The target is a HicB family antitoxin from a type II toxin-antitoxin system of Leptospira. Its binding site combines a largely hydrophobic helix, an exposed strand edge and an acidic loop.

Target sequence: MSHSSSIIPIHAKEFFSNNNGKILSLPVLVYRISDDEDHLIYVEVLSYGILGSGRDFQEAVDDLIETLKLYIEKVSSTPKIISVTQSSDVKIEKYKELFFKEKLNASGDNSNSKNIDELKSIDPTKLQIAI

Starting minibinder, 71 residues: MTYREFRRERRRLRRELAAADPDEAVDIFERMERFRADTDHERFGEPPPPLLPVRFSPETVQAIIEAVRRL

In silico complex, binder last:
């Protein structure tokens, strides 16, 4: 515990897709790690724990896309159910913190404790995967 | 393991995935997921999350790519 790395969140993004009445939530966290000596940027899809890294944001995104393209080419062509592990809870908690900050900023300057509590009850990282 | 070693091993597994037949690819992907989860446990002290069964349709992965491109 005292020797654990820390997640330094940069951006929290979310994509929603409606697939035959099922909503796919796709939370994405952009972050650094406190004791990474190369100071890389990481971009991670938290639902599946798929990530990319790079010296800057665009390199990290390109690295992630390269991996996702391989998943299409090699894995999605197989009609199999596969086992995934979603991202670790520490990453999900940092995503929630940043997501709530961004929602509050978008709501303007009229935030109060009721509005904050309503936003905190939303769980934008809840995974909904088609069957 | 250092962060450079983590990145090196992740790239090695990705090269294995790129060279794999479709039957091998699922195993390699699951090893990549396990490797990331094990590294997170070591670094952050979190127990690994449970395994979730999913089907990665091409449509789902393409939607992920499109979402990531809009970041």
């Amino acid at each position: 515990m005292s020797h654990s790395s820390s997640i330094i969140p940069i951006h929290a993004k979310e994509f929603f897709s409606n697939n035959n009445g099922k909503i796919l939530s796709l939370p994405v966290l952009v972050y650094r790690i406190s004791d990474d000596e190369d100071h890389l940027i990481y971009v991670e899809v938290l639902s599946y724990g798929i990530l990319g890294s790079g010296r800057d944001f665009q390199e990290a995104v390109d690295d992630l896309i390269e991996t996702l393209k391989l998943y299409i080419e090699k894995v999605s062509s197989t009609p199999k159910i596969i086992s995934v592990t979603q991202s670790s809870d520490v990453k999900i908690e940092k995503y929630k913190e940043l997501f709530f900050k961004e929602k509050l900023n978008a709501s303007g300057d009229n935030s109060n404790s009721k509005n904050i509590d309503e936003l905190k009850s939303i769980d934008p990282t809840k995974l909904q995967i088609a069957i | 393991m250092t962060y450079r070693e983590f990145r090196r091993e992740r790239r090695r597994l990705r090269r294995e995935l790129a060279a794999a037949d479709p039957d091998e690819a699922v195993d390699i992907f699951e090893r990549m997921e396990r490797f990331r989860a094990d590294t997170d446990h070591e670094r952050f002290g979190e127990p690994p999350p449970p395994l979730l069964p999913v089907r990665f349709s091409p449509e789902t992965v393409q939607a992920i790519i499109e979402a990531v491109r809009r970041l």

All structures and binding changes here come from a computer model that evaluates predicted interfaces, and none is measured.

The binder's first helix runs from the target's acidic loop, D35 to D38, to the target helix bearing L70 and K74. Its second helix and a short strand meet the target's I82 to S88 stretch, and its third helix lies against target L64, I65, L68 and I72. Each mutant is made from the running best and compared with it, beginning with the starting design. Edits always refer to binder residues.

## Mutant 1: R10M/I65L

R10M/I65L is predicted to leave binding about the same, so the starting design stays. In the first helix, R10 forms a salt bridge with target D63 and a hydrogen bond to the target L51 backbone, whereas methionine finds no lasting partner. In the third helix, leucine keeps the isoleucine's contacts with target L68, K69 and I72 and adds the target's own I65. The edits may both be harmless, or they may offset each other.

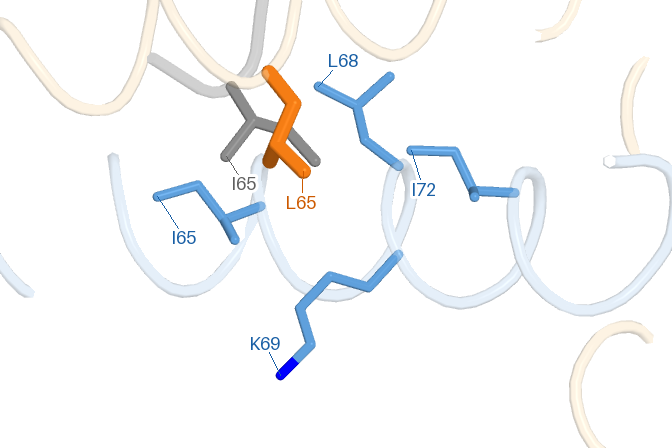
Binder edit I65L, with the old side chain gray, the new one orange, and target I65, L68, K69 and I72 blue. In every panel, a dashed line is a polar contact in that particular model; the description keeps to bonds found in a majority of the models.

## Mutant 2: A18M/G45H

Predicted binding holds level with A18M/G45H, and the pair is not kept. Methionine in the first helix repeats what alanine does, touching target L70 and bonding through its backbone to target K74. The loop histidine reaches target S4, a contact glycine lacks, but the added bulk brings no net gain.

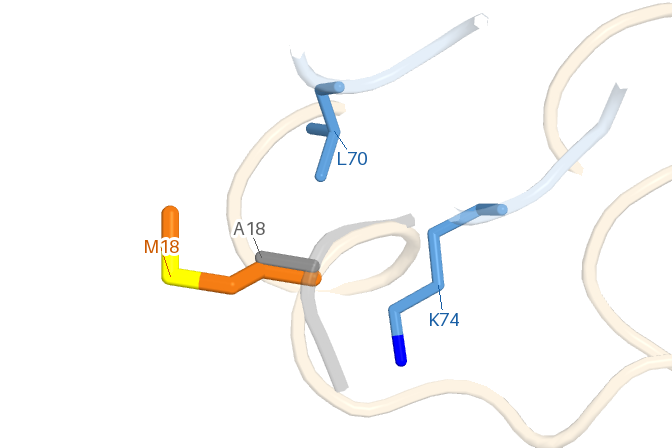
A18M beside target L70 and K74.

## Mutant 3: L17R

L17R is predicted to diminish binding and is dropped. Leucine in the first helix rests against target L70, Y71 and K74, while arginine only grazes that helix. Lost hydrophobic packing is a likely cause, perhaps compounded by placing a positive charge near the target's lysine.

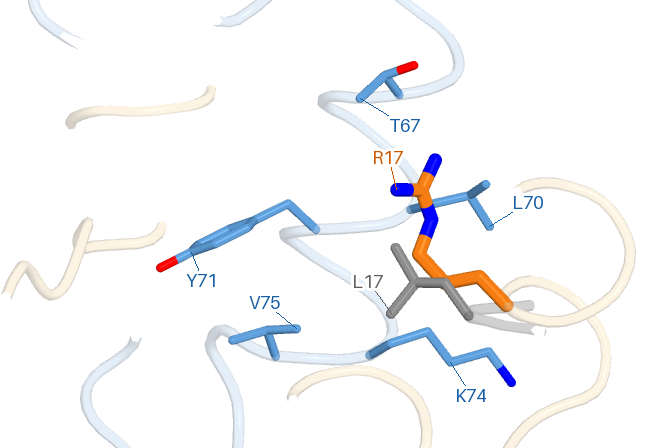
L17R with target T67, L70, Y71, K74 and V75.

## Mutant 4: P53L

P53L is predicted to boost binding and becomes the running best. Proline in the binder's strand only brushes target I81 and I82, whereas leucine settles against target S83. The flanking binder residues, L52 and V54, pair with the target's backbone. Proline lacks an amide hydrogen and fits poorly in regular strands, so replacing it may steady this pairing as well as add packing.

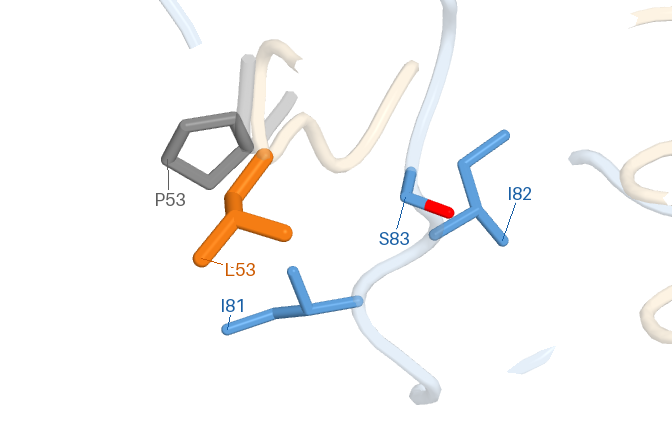
P53L alongside target I81, I82 and S83.

## Mutant 5: Y3P/A37Q

Adding Y3P/A37Q is predicted to diminish binding, so P53L alone carries on. Near the start of the first helix, Y3 hydrogen-bonds to target S5 and E37 and lies against I33, D35 and D36. Proline retains only the two aspartate contacts. Glutamine in the second helix gains a hydrogen bond to target T85. The losses around the acidic loop plausibly outweigh that gain, though the edits are not tested separately.

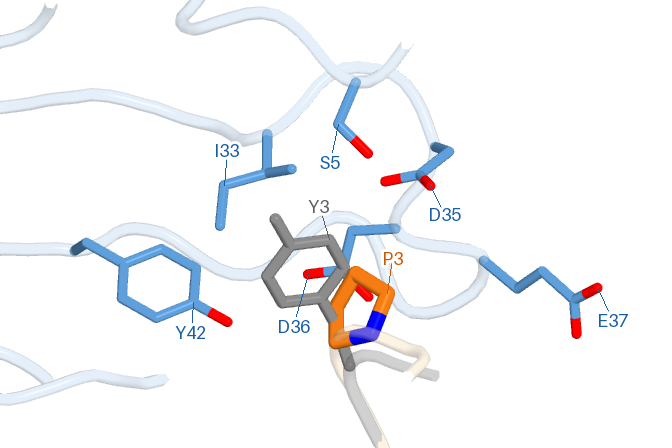
Y3P near target S5, I33, D35, D36 and E37.

## Mutant 6: R36L/L71Y

The pair R36L/L71Y is predicted to diminish binding and is set aside. From the second helix, R36 bonds to the target backbone at G49, T85 and Q86. Leucine preserves the packing against target G49 and L51, but its side chain cannot donate hydrogen bonds. At the binder's C terminus, tyrosine loses the leucine's contacts with target V28 and V61. Either loss could account for the result.

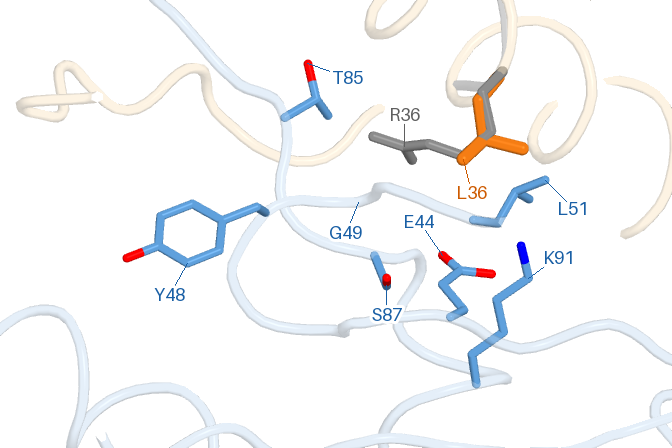
R36L among target residues including G49, L51 and T85.

## Mutant 7: L52I

L52I is predicted to diminish binding and is not retained. Both residues pair with the backbone of target V84 and rest against it, so the contacts at this strand position do not explain the drop. Farther away, binder T2 and Y3 lose contacts with target E37, with no clear link to the edit.

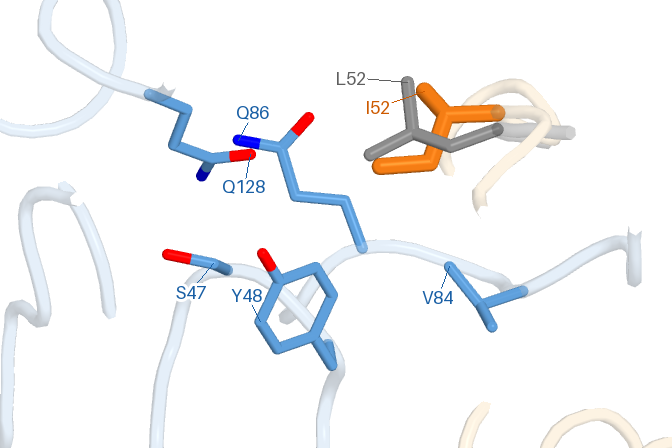
L52I near target Y48, V84 and Q86.

## Mutant 8: D40Y/E46I

D40Y/E46I is predicted to diminish binding sharply and is discarded. D40, in the second helix, makes a salt bridge with target K91 and a hydrogen bond to target S88. Tyrosine still bonds to the lysine but gives up the charge pairing and the serine. In the following loop, E46 lies against target S88 and V90, while isoleucine scarcely reaches S88. Together the edits appear to loosen the hold on one patch of the target.

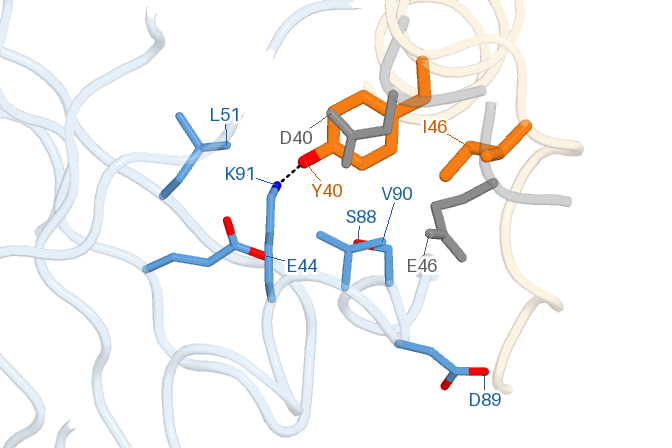
D40Y/E46I with target E44, S88, D89, V90 and K91.

## Mutant 9: E30D

Shortening a second-helix side chain with E30D is predicted to diminish binding, so glutamate stays. E30 lies against target S83 and bonds to both its backbone and its side chain. Aspartate keeps only the side-chain bond. Because the charge is unchanged, reach is probably what matters.

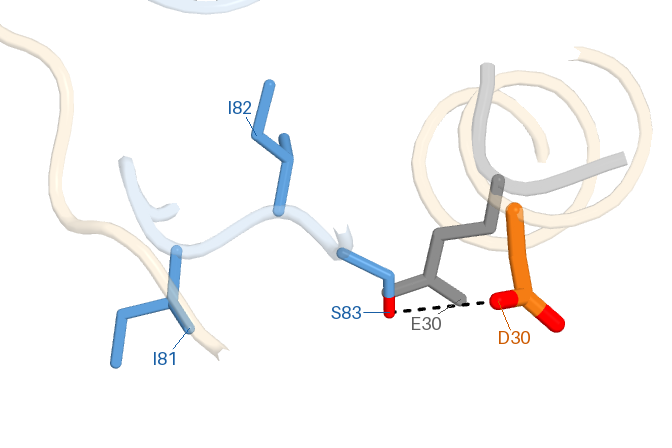
E30D beside target I81, I82 and S83.

## Mutant 10: E46T

E46T makes little difference to predicted binding and is not adopted. Threonine keeps the loop's contact with target V90, loses the one with S88, and removes a negative charge close to target D89. Glutamate thus seems dispensable here, although relieving the apparent repulsion yields no net benefit.

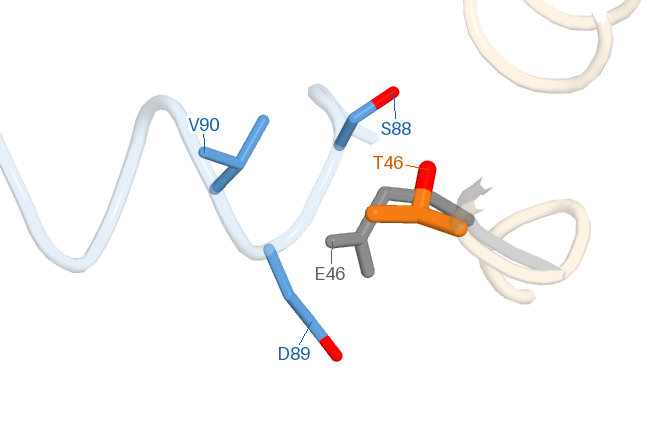
E46T next to target S88, D89 and V90.

## Mutant 11: Y3R

Y3R is predicted to diminish binding, leaving the running best unchanged. Arginine maintains contacts with target S5, I33 and D36 and forms a salt bridge with D35, but the binder's first few residues lose bonds to target E37. Matching an acidic loop with a positive charge is not necessarily a gain: an exposed salt bridge competes with water, and the tyrosine ring may seat this end of the helix better.

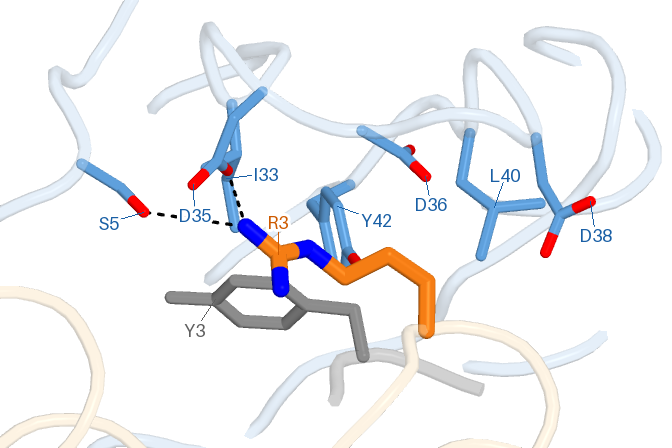
Y3R with target S5, I33, D35, D36 and D38.

## Mutant 12: I64T

With I64T, predicted binding is essentially unchanged, and isoleucine remains. In the third helix, I64 touches target L26 and L68. Threonine instead meets target V45 and Y48 and hydrogen-bonds to the tyrosine. Finding a partner for its hydroxyl may compensate for the smaller hydrophobic surface.

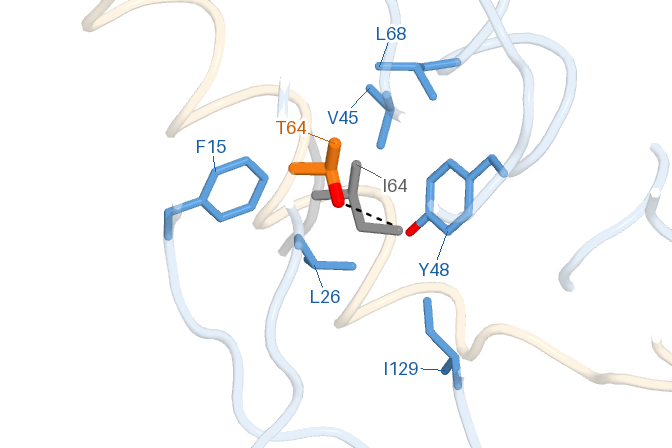
I64T among target L26, V45, Y48 and L68.

## Mutant 13: A20L

A20L is predicted to diminish binding and is rejected. This residue sits in the loop between the first two helices and bonds to target K74 through its backbone in both versions. Leucine adds no packing against the target, and the local contacts leave the decline unexplained.

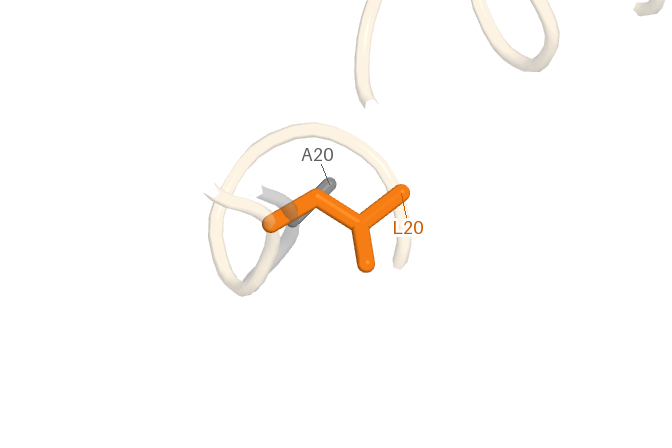
A20L, with no target residue near enough to be drawn.

## Mutant 14: V54K/T60M

Together, V54K/T60M are predicted to diminish binding, and neither is kept. Lysine preserves the strand's backbone pairing with target I82 but stops packing against it, lying among target Y48, V84 and I129. In the third helix, methionine trades the threonine's hydrogen bond to target N19 for contact with target Y48. The cost could come from a charge in nonpolar surroundings, the lost bond, or both.

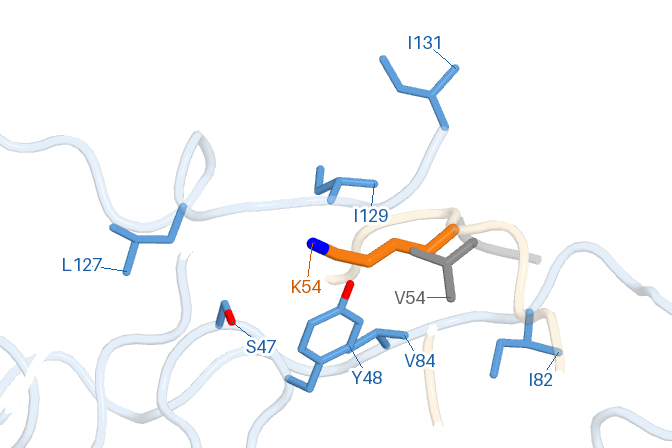
V54K amid target Y48, I82, V84 and I129.

## Mutant 15: E33N/E46V

E33N/E46V is predicted to boost binding, and both edits join P53L in the running best. In the second helix, E33 touches target V84 and bonds to the T85 backbone. Asparagine keeps these contacts and adds bonds to the target's Y48 backbone and T85 side chain, as suits an amide that can both donate and accept. Valine in the loop retains target V90 and removes the charge near target D89. E46T does much the same without benefit, which hints at a role for asparagine, but only the pair is shown to help.

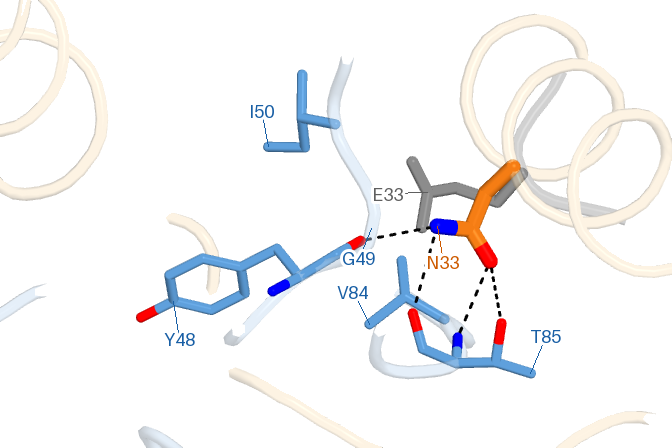
E33N with target Y48, G49, I50, V84 and T85.

## Mutant 16: L17Y

L17Y is predicted to diminish binding, so leucine is retained. In the running best, L17 touches target L70. Tyrosine does too, and it also meets target Y71 and bonds to its backbone, while neighboring binder A18 loses contact with L70. The extra contacts do not explain the decline, though the larger ring may disturb how the helices fit together.

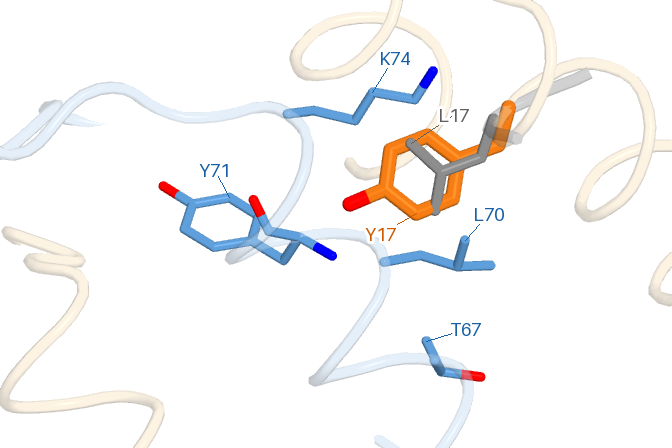
L17Y against target T67, L70, Y71 and K74.

## Mutant 17: V26A/I65L

The combination V26A/I65L is predicted to diminish binding and goes no further. V26, in the second helix, spans target K80 and I82, but alanine reaches only K80. Leucine at binder position 65 keeps the existing contacts and adds target I72. Since I65L also appears in a neutral pair, trimming the valine is the likelier cause, although neither edit is tested alone.

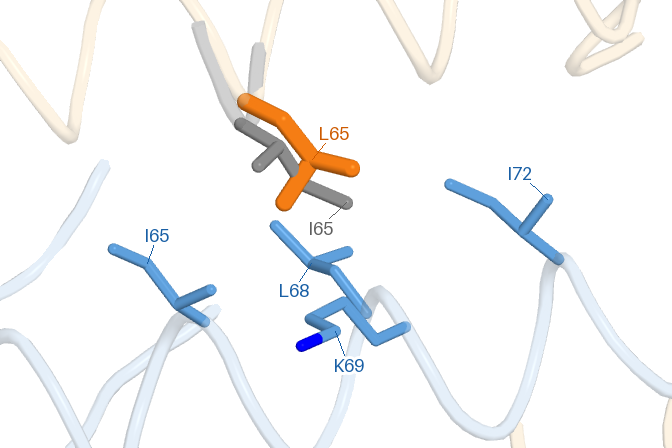
Binder edit I65L facing target I65, L68, K69 and I72.

## Mutant 18: L17K/I64V

L17K/I64V is predicted to diminish binding greatly, and the running best stands. Lysine still touches target L70 and bonds to the T67 backbone, but brings a positive charge to the helix face bearing target K74. Valine keeps target L26 while losing Y48 and L68, and it cannot make the hydrogen bond that threonine offers at this position. Both edits may contribute.

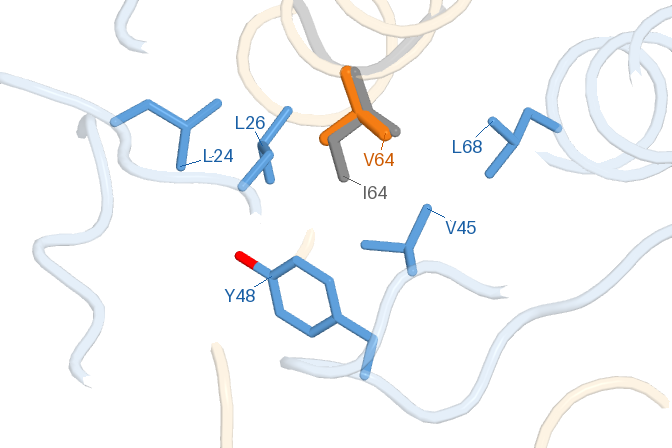
I64V near target L24, L26, V45, Y48 and L68.

## The final design and what the target wants

The best design overall is mutant 15, which carries E33N/E46V/P53L. It is predicted to bind better than the starting design, and its interface is modelled with confidence.

Final sequence: MTYREFRRERRRLRRELAAADPDEAVDIFERMNRFRADTDHERFGVPPPPLLLVRFSPETVQAIIEAVRRL

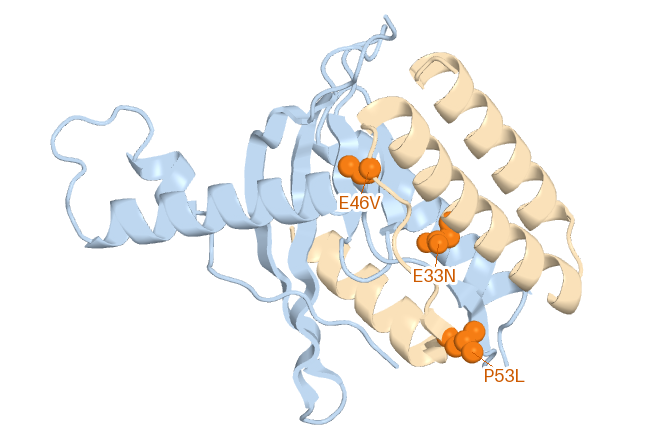
The final complex, with the target pale blue, the binder pale orange, and the side chains changed by E33N/E46V/P53L as orange spheres.

The predictions favor a binder that pairs a strand with target I82 to V84, using leucine at binder positions 52 and 53 and valine at 54. Beside that strand, they favor polar side chains that reach the target's backbone: binder E30, N33 and R36, with D40 pairing with target K91. Binder position 46 can do without its charge, and valine there is favored together with N33.

Along the target's helix, the preference is for aliphatic side chains of moderate size. Leucine at binder position 17 fares better than every replacement tried, and I64 and I65 provide packing from the third helix, with threonine tolerated at 64. Elsewhere, the favored design keeps binder V26 against target I82, Y3 at the acidic loop and L71 at the C terminus. Binder R14, F29, F44 and F56 also make broad contacts, but their importance is untested.

The predictions argue against charge or an aromatic ring at binder position 17, arginine at 3, leucine at 20, aspartate at 30, isoleucine at 52 and proline at 53. Paired edits also counsel caution about removing the polar contacts of R36 and D40, shrinking V26 or placing a charge at 54. Overall, they favor side chains whose length and shape fit the site over those that merely add a contact.